Recognition of an archaeal DUF1922 protein by an antibody Fv

The surface this antibody covers on its target, an archaeal DUF1922 domain-containing protein, spans a helix bearing aliphatic and polar side chains, neighbouring strands, and a loop containing proline, histidine and cysteine.

Target sequence: MYVVVSCQRCNNLLLGDTRHRTRACPHCGLRMVLRGRRVLAKTESSQDAVAMIQELKKRDAEES

Starting Fv: VH: QVQLKESGPGLVAPSQSLSITCTVSGFSLTDRNNNWIRQPPGKGLEWLGMITDSGITMYNSALKSRLSITKDNSKSQVFLKMNSLQTDDTARYYCARRDTGPADTFGFVYWGQGTLVTVSA VL: DIQMTQTTSSLSASLGDRVTISCRASHDEAFDVNWYQQKPDGTLKLLIYYVKNLHSGVPSRFSGSGSGTDYSLTISNLEQEDVATYFCQQSGDYPYTFGGGTKLEIK

The predicted pose of the binder on its target:
């Protein structure tokens, strides 16, 4: 399952794969445990994951 | 228009230090990360590290003890320093950027032309 | 570290052919896989990001596929301008790593 979470350090949105316990933030490098992070969106589809995070990033940029 | 351009010394003797400058235009270094990648002649690509918009650095662990990445936001310049050069550090050195905004492509979209550094006695 | 392996280092094909370039990851954390074209003059260009997403301005004859540890780039209807070296790259974990490249030539 693919999830969108925010990075604890830089607050950028990132895509994680819940088959793995951790994900290093692709923006700042902080390694985070995915379990226990607030999940902003999720999908089973790797194809849909890109569109999902891009839409959330667009929405987040408009609210700032 | 986003551009990145590397400038380096060309020829360096073994055991000395390498310094390369990446000059960027079309964006601010306070808004985007910058990455360093090298390619030895006839070989593949190796990611060296990055410096973030906020100044956090991340290094390839294989090279971490010899690398330093810094930047000067006001000059739009990113600096790569590598100590203790060996002949196998001969490579073309690139700076590259991925997009982190709403249109994030997850890949390195913008590349400099690269600068060749030859390490020879 | 995640190793990315392109077992075919060189490939020769005819104009109009369909070619497939393979890339294997040592670990399935590599799920964020990208493909690059390096022209003979050394210039690098992003083709495909996140396995199968075509980058803007890239011809639709390029496509990507894969999951887990197995990834591929396909070029349909091969053209002379496709003479280049092709690299896969993973951004699933640091350090980011590239495949060794596959050099494509037209015979």
């Amino acid at each position: 399952m693919y999830v969108v979470v925010s990075c604890q350090r830089c607050n950028n949105l990132l895509l994680g794969d819940t088959r793995h316990r951790t994900r290093a933030c692709p923006h700042c490098g902080l390694r985070m445990v995915l379990r226990g992070r607030r999940v902003l969106a999720k999908t089973e589809s790797s194809q849909d994951a890109v569109a999902m995070i891009q839409e959330l990033k667009k929405r987040d940029a408009e609210e700032s | 228009q986003v551009q990145l351009k590397e400038s380096g010394p060309g020829l360096v003797a073994p055991s000395q230090s390498l310094s390369i400058t990446c000059t960027v235009s079309g964006f601010s270094l306070t808004d985007r990360n910058n990455n360093w990648i090298r390619q030895p002649p006839g070989k593949g690509l190796e990611w060296l590290g990055m410096i973030t918009d906020s100044g956090i650095t991340m290094y390839n662990s294989a090279l971490k003890s010899r690398l330093s990445i810094t930047k000067d936001n006001s000059k739009s310049q990113v600096f790569l320093k590598m100590n203790s050069l060996q002949t196998d550090d001969t490579a073309r050195y690139y700076c590259a950027r991925r997009d982190t905004g709403p249109a994030d492509t997850f890949g390195f979209v913008y590349w400099g032309q690269g600068t060749l550094v030859t390490v020879s006695a | 570290d995640i190793q990315m392996t392109q077992t075919t280092s060189s490939l020769s094909a005819s104009l109009g052919d369909r070619v497939t370039i393979s890339c294997r990851a040592s670990h399935d954390e590599a799920f964020d896989v990208n493909w690059y074209q390096q022209k003979p003059d050394g210039t690098l260009k992003l083709l495909i990001y996140y396995v199968k997403n075509l980058h803007s301005g890239v011809p639709s004859r390029f496509s990507g596929s894969g999951s887990g540890t197995d990834y591929s780039l396909t070029i349909s209807n091969l053209e002379q301008e496709d003479v280049a070296t092709y690299f896969c790259q993973q951004s699933g974990d640091y350090p980011y790593t590239f495949g060794g490249g596959t050099k494509l030539e037209i015979k």

Antibody residues are marked HC (heavy chain) or LC (light chain) and numbered sequentially along each chain; unmarked residues belong to the target. Every structure and outcome here reflects a computed picture of the interface, not an experiment. Each mutant is compared with its parent, the best design so far.

1. HC Thr100Ser/HC Pro102Asn/LC Gly92Lys alters both CDR3 loops. HC Thr100 grazes His27 and Lys57, HC Pro102 rests on Lys57 and Lys58, and the LC Gly92 backbone hydrogen-bonds to Arg23. Predicted affinity is far lower. No reliable pose emerges, so contacts cannot explain the loss.

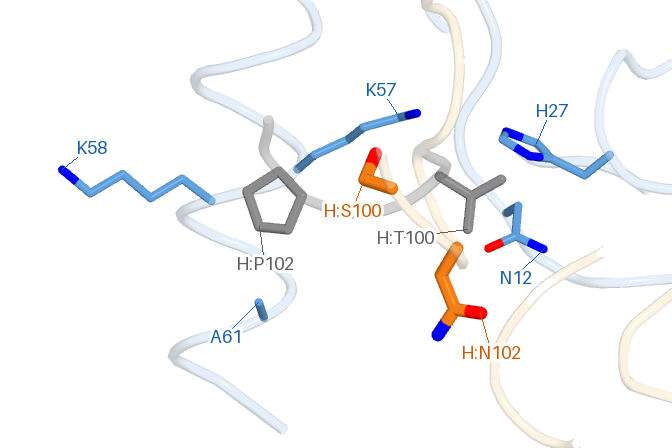
HC Thr100Ser/HC Pro102Asn, laid onto the parent's pose near His27, Lys57 and Lys58, with old side chains gray, new ones orange and target residues blue. The close-ups each come from a single predicted structure, whose polar contacts are dashed; some don't hold up in repeat predictions, and the text doesn't count them.

2. In LC Asp28Ala/LC Gly92Ser/LC Tyr94Leu, the outgoing aspartate pairs with Arg19 and hydrogen-bonds to His20, and the glycine bonds to Arg23. The tyrosine covers Ala24 and Gly29 and bonds to the backbone of Cys25 and Pro26. The modelled interface deteriorates sharply. The antibody cannot be placed with confidence, perhaps because several polar links go at once.

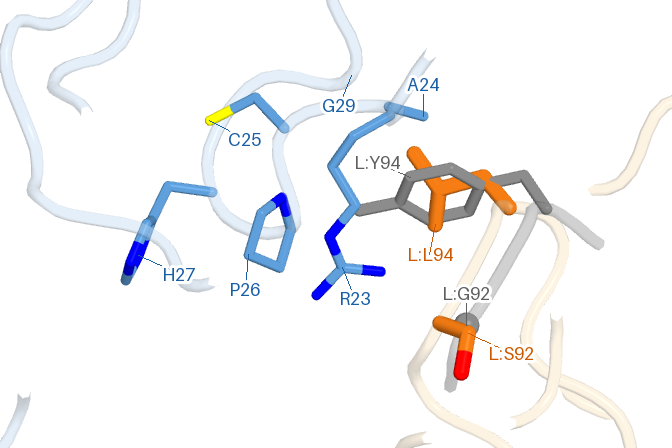
LC Gly92Ser/LC Tyr94Leu beside Arg23, Ala24, Cys25 and Pro26.

3. HC Thr52Val/LC Tyr49Glu/LC Ser91Gly replaces a threonine against Cys28, a framework tyrosine skimming Val50 and Gln54, and a serine whose backbone bonds to Arg23. The set is predicted to impair binding. Glycine keeps that bond, but valine only brushes His27 and Cys28, and glutamate finds no lasting partner. Lost packing may outweigh new hydrogen bonds elsewhere.

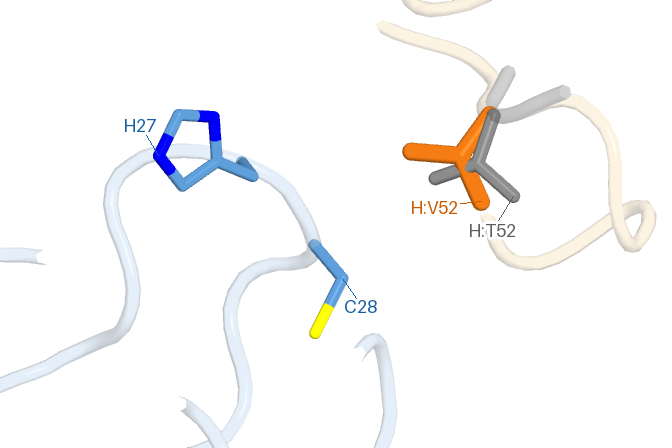
HC Thr52Val with His27 and Cys28.

4. LC Lys52Arg/LC Tyr94Phe exchanges a lysine lying against Gln47 and the tyrosine bonded to the Cys25 and Pro26 backbone. Predicted affinity is higher, and this mutant becomes the parent. Arginine keeps Gln47 and adds a hydrogen bond to Ser46, while phenylalanine gives up the backbone bonds and lies on Ala24, Pro26 and Gly29. The hydroxyl appears dispensable, though either replacement could supply the gain.

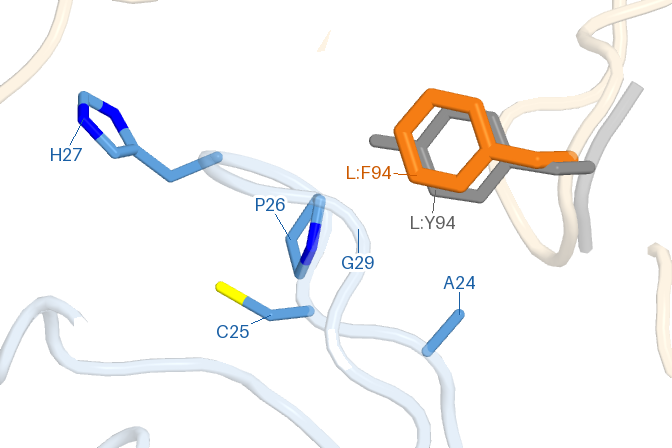
LC Tyr94Phe near Ala24, Cys25, Pro26 and Gly29.

5. HC Met50Asn/LC Asp32Tyr/LC Tyr50Trp changes a methionine on Cys28, an aspartate salt-bridged to Arg23, and a tyrosine on Leu15 and Val50. A large drop in predicted affinity follows. Tryptophan adds Tyr2 and Ala49, and the new tyrosine meets Leu15 and Arg23, but asparagine merely grazes His27. Losing the salt bridge, the Cys28 packing and several contacts elsewhere probably costs more than the rings return.

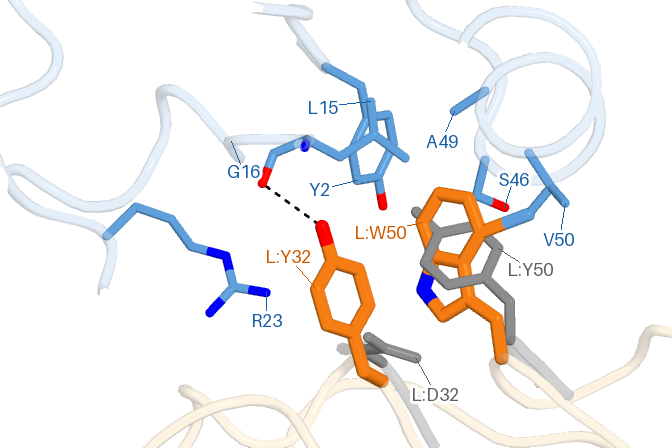
LC Asp32Tyr/LC Tyr50Trp among Tyr2, Leu15, Arg23 and Val50.

6. HC Ile56Ala/LC Tyr50Ser/LC Tyr96Pro shortens side chains that respectively touch Arg9, cover Leu15 and Val50, and hydrogen-bond to the Pro26 backbone. Together they are predicted to impair binding severely. The complex has no dependable pose; reduced nonpolar surface and a proline-distorted loop are both possible causes.

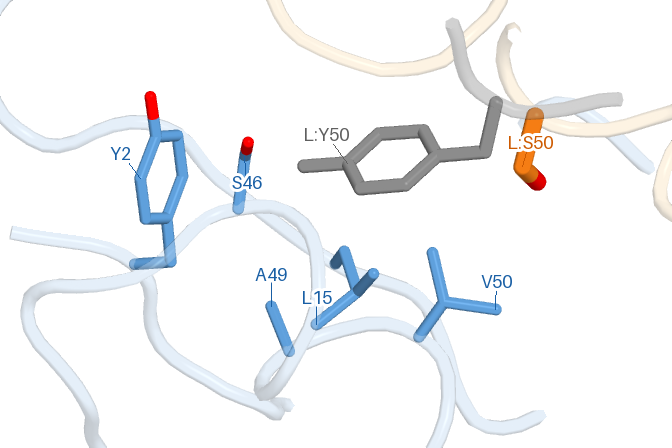
LC Tyr50Ser facing Tyr2, Leu15, Ala49 and Val50.

7. HC Met58Ala/LC Phe31Ser/LC Asn53His replaces a methionine on Gly29, a ring against Tyr2, Asp17 and Arg23, and an asparagine on Val50. The modelled interface deteriorates. Histidine reaches both Gln47 and Val50, but alanine has no stable contact and serine scarcely meets Asp17. The two truncations are the likelier cause.

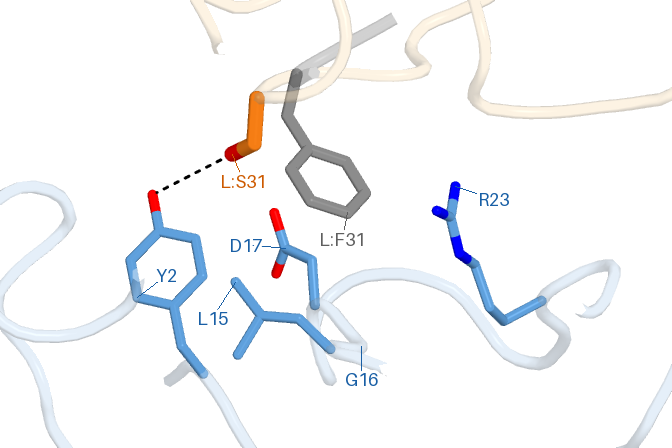
LC Phe31Ser with Tyr2, Asp17 and Arg23.

8. HC Gly101Leu/HC Pro102Leu/LC Gly92Phe involves a glycine grazing Lys57, the proline on Lys57, Lys58 and Ala61, and the glycine bonded to Arg23. Predicted affinity is much lower. Phenylalanine keeps the backbone bond and leans on Arg23, yet the leucines hardly reach the helix, and LC contacts with His20 and Gln47 are lost. The glycines and proline may maintain loop shapes that bulkier residues disturb.

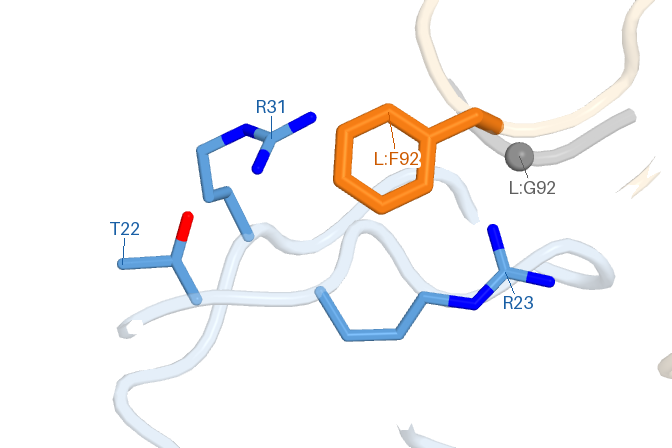
LC Gly92Phe beside Thr22, Arg23 and Arg31.

9. In HC Asp104Tyr/LC Tyr49His/LC Tyr96Ile, the original aspartate forms a salt bridge with Lys57 and a backbone bond to Gln54. LC Tyr49 skims Val50 and Gln54, and LC Tyr96 bonds to the Pro26 backbone. The modelled interface improves, and all three replacements are carried forward. HC Tyr104 keeps the Gln54 bond, lies against His27, Ile53 and Lys57, and hydrogen-bonds to His27 and the Leu13 backbone. Histidine settles on Val50, while isoleucine makes no persistent contact. A ring bridging helix, strand and loop plausibly helps, although its share is not isolated here.

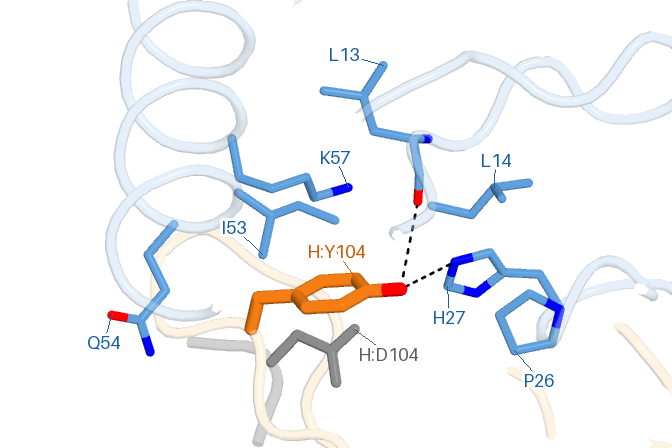
HC Asp104Tyr among Leu13, His27, Ile53, Gln54 and Lys57.

10. HC Thr52His/LC Phe31Tyr/LC Tyr50Val alters the threonine on Cys28, the phenylalanine on Asp17 and Arg23, and the tyrosine over Leu15, Ala49 and Val50. The result is lower predicted affinity. Histidine and the new tyrosine both broaden their contacts, the latter bonding to the Leu15 and Asp17 backbone, but valine retains only Val50. Uncovering that patch, along with lost bonds to Gln54 and Arg23, may outweigh the additions.

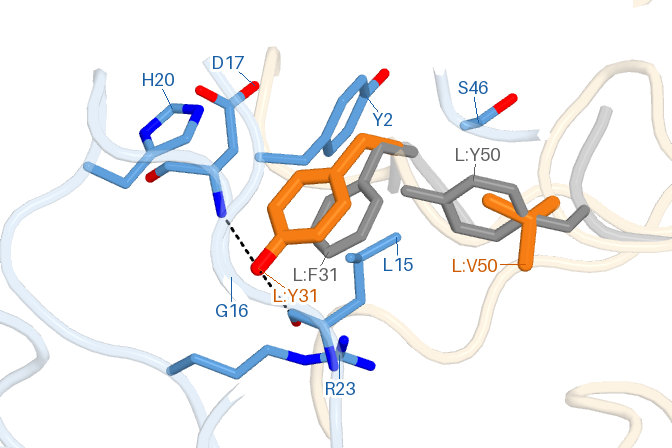
LC Phe31Tyr/LC Tyr50Val near Tyr2, Leu15, Asp17 and Arg23.

11. HC Met58Asp/HC Tyr104Thr replaces the methionine on Gly29 and the ring linking Leu13 and His27 to the helix. The modelled interface deteriorates markedly. Aspartate only brushes Gly29, threonine only brushes Gln54 and Lys57, and HC Ala103 loses its backbone bond to Gln54. Thinner packing at either site could be responsible.

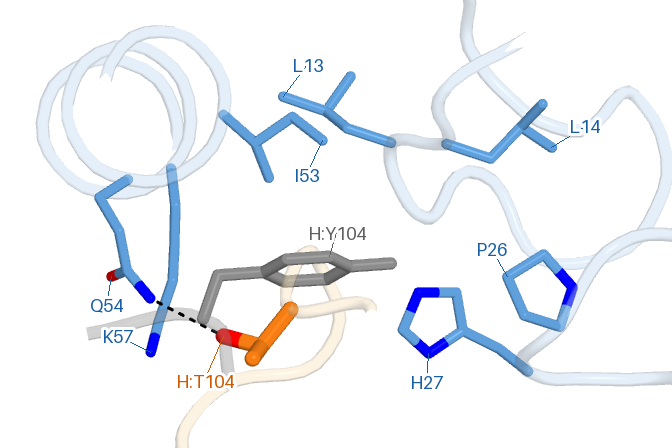
HC Tyr104Thr with Leu13, His27, Gln54 and Lys57.

12. HC Tyr104Thr alone exchanges the ring that lies on His27, Ile53 and Lys57. Predicted affinity is lower. Threonine keeps just the backbone bond to Gln54, and the HC Ala103 bond again disappears. This points to a contribution from the tyrosine side chain, and the steeper fall of mutant 11 suggests a separate cost for HC Met58Asp.

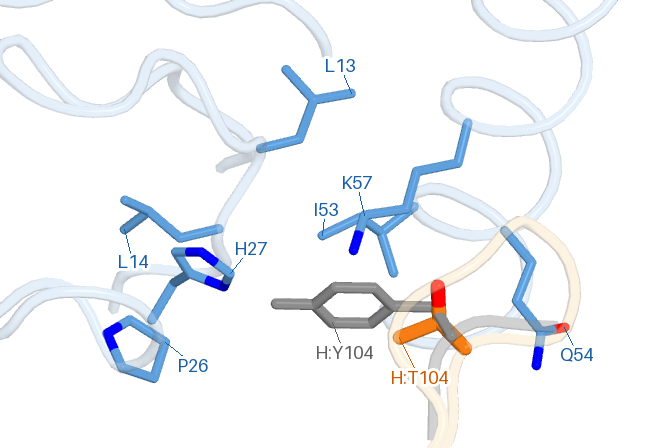
HC Tyr104Thr beside His27, Ile53 and Gln54.

13. HC Tyr104Gln puts a flexible amide in place of the same ring between His27 and the helix. It is predicted to impair binding. Glutamine bonds to Gln54 through its backbone and both touches and hydrogen-bonds to Lys57, but misses Leu13, His27 and Ile53. Polar contact with the helix apparently cannot substitute for the ring's reach and area.

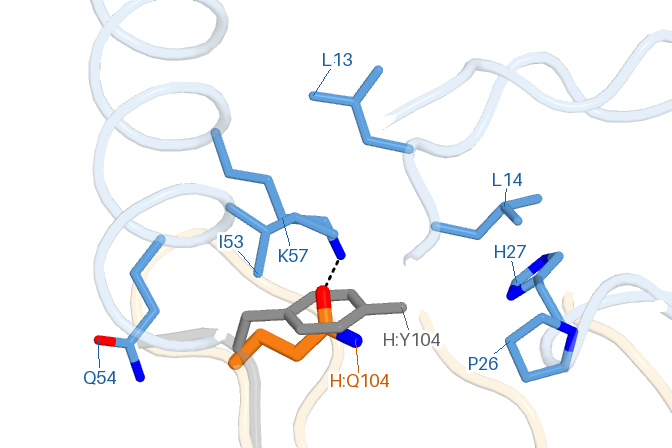
HC Tyr104Gln near Leu13, His27, Ile53 and Lys57.

14. HC Met50Pro/HC Phe106Ile changes the methionine on Cys28 and a phenylalanine covering Leu15, Val50 and Ile53. Predicted affinity falls steeply. No trustworthy pose is available to show why, though proline may disrupt the local backbone and isoleucine may underfill the hydrophobic patch.

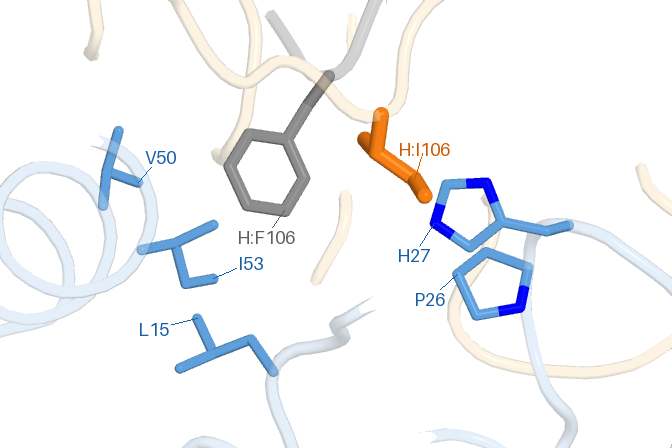
HC Phe106Ile facing Leu15, Val50 and Ile53.

15. HC Tyr104Gly/LC Arg52Lys/LC Phe94Trp replaces the tyrosine between His27 and the helix, the arginine at Ser46 and Gln47, and the phenylalanine on Pro26 and Gly29. The modelled interface deteriorates greatly. Tryptophan keeps that packing and bonds to the Cys25 backbone, but glycine and lysine hardly engage the target, and HC Phe106 leaves Leu15. The missing tyrosine probably contributes, in line with the single replacements there.

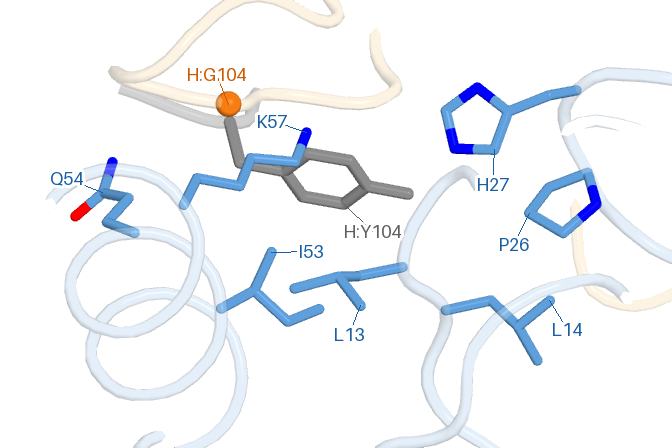
HC Tyr104Gly with Leu13, His27, Ile53 and Lys57.

16. LC Tyr50Phe removes the hydroxyl from the ring on Leu15, Ala49 and Val50. The replacement is predicted to improve binding and is kept. Phenylalanine holds those contacts and adds Tyr2 and Ser46. Elsewhere LC Phe31 regains Tyr2 and HC Asp53 bonds to His27, while HC Tyr104 no longer rests on His27. Without its hydroxyl, the ring presumably fits this largely nonpolar patch more closely.

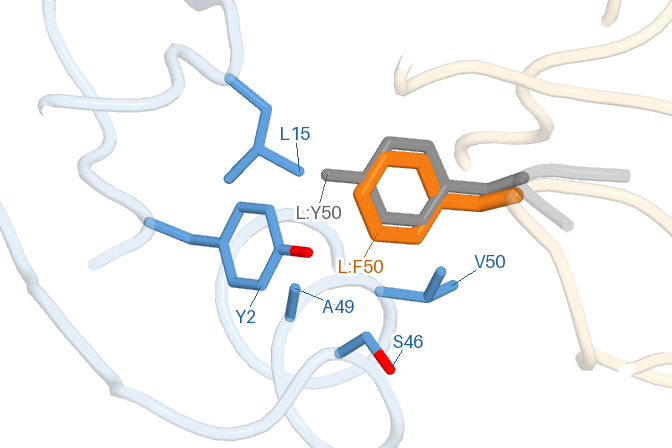
LC Tyr50Phe among Tyr2, Leu15, Ser46, Ala49 and Val50.

Mutant 16 is the best design overall, with a confidently modelled interface and far higher predicted affinity than the starting Fv. It carries HC Asp104Tyr/LC Tyr49His/LC Tyr50Phe/LC Lys52Arg/LC Tyr94Phe/LC Tyr96Ile.

Final Fv: VH: QVQLKESGPGLVAPSQSLSITCTVSGFSLTDRNNNWIRQPPGKGLEWLGMITDSGITMYNSALKSRLSITKDNSKSQVFLKMNSLQTDDTARYYCARRDTGPAYTFGFVYWGQGTLVTVSA VL: DIQMTQTTSSLSASLGDRVTISCRASHDEAFDVNWYQQKPDGTLKLLIHFVRNLHSGVPSRFSGSGSGTDYSLTISNLEQEDVATYFCQQSGDFPITFGGGTKLEIK

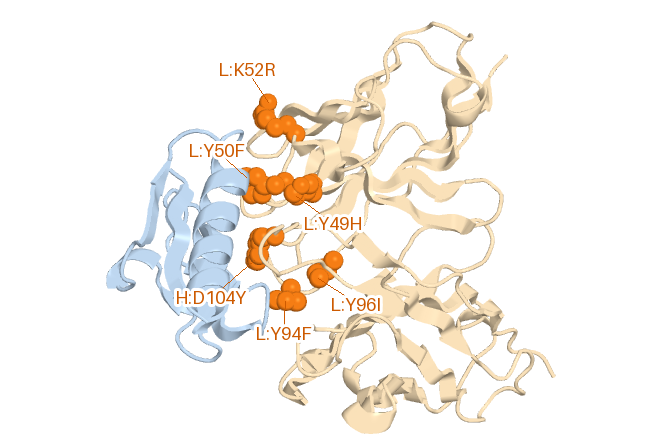
The whole final complex, with the target pale blue, the antibody pale orange and side chains that differ from the start as orange spheres.

The predictions favor aromatic cover for the nonpolar surface formed by Leu15, Ala49, Val50 and Ile53. Single replacements give the firmest evidence: phenylalanine surpasses tyrosine at LC 50, and tyrosine surpasses threonine and glutamine at HC 104. Combined replacements suggest, less securely, phenylalanines at HC 106, LC 31 and LC 94, arginine at LC 52 beside Ser46 and Gln47, and methionines at HC 50 and HC 58 against Cys28 and Gly29. Around this packing, the final model has antibody backbone bonds to Arg23, Gln54 and Lys57, hydrogen bonds to His27, and a salt bridge from LC Asp93 to Arg31.

The predictions disfavor shrinking the rings at LC 31, LC 50, HC 104 and HC 106, or placing aspartate at HC 58. Every mutant altering LC Gly92, HC Pro102 or HC Met50 fares much worse, although none tests these alone. Added contacts at one site repeatedly fail to compensate for packing surrendered at another.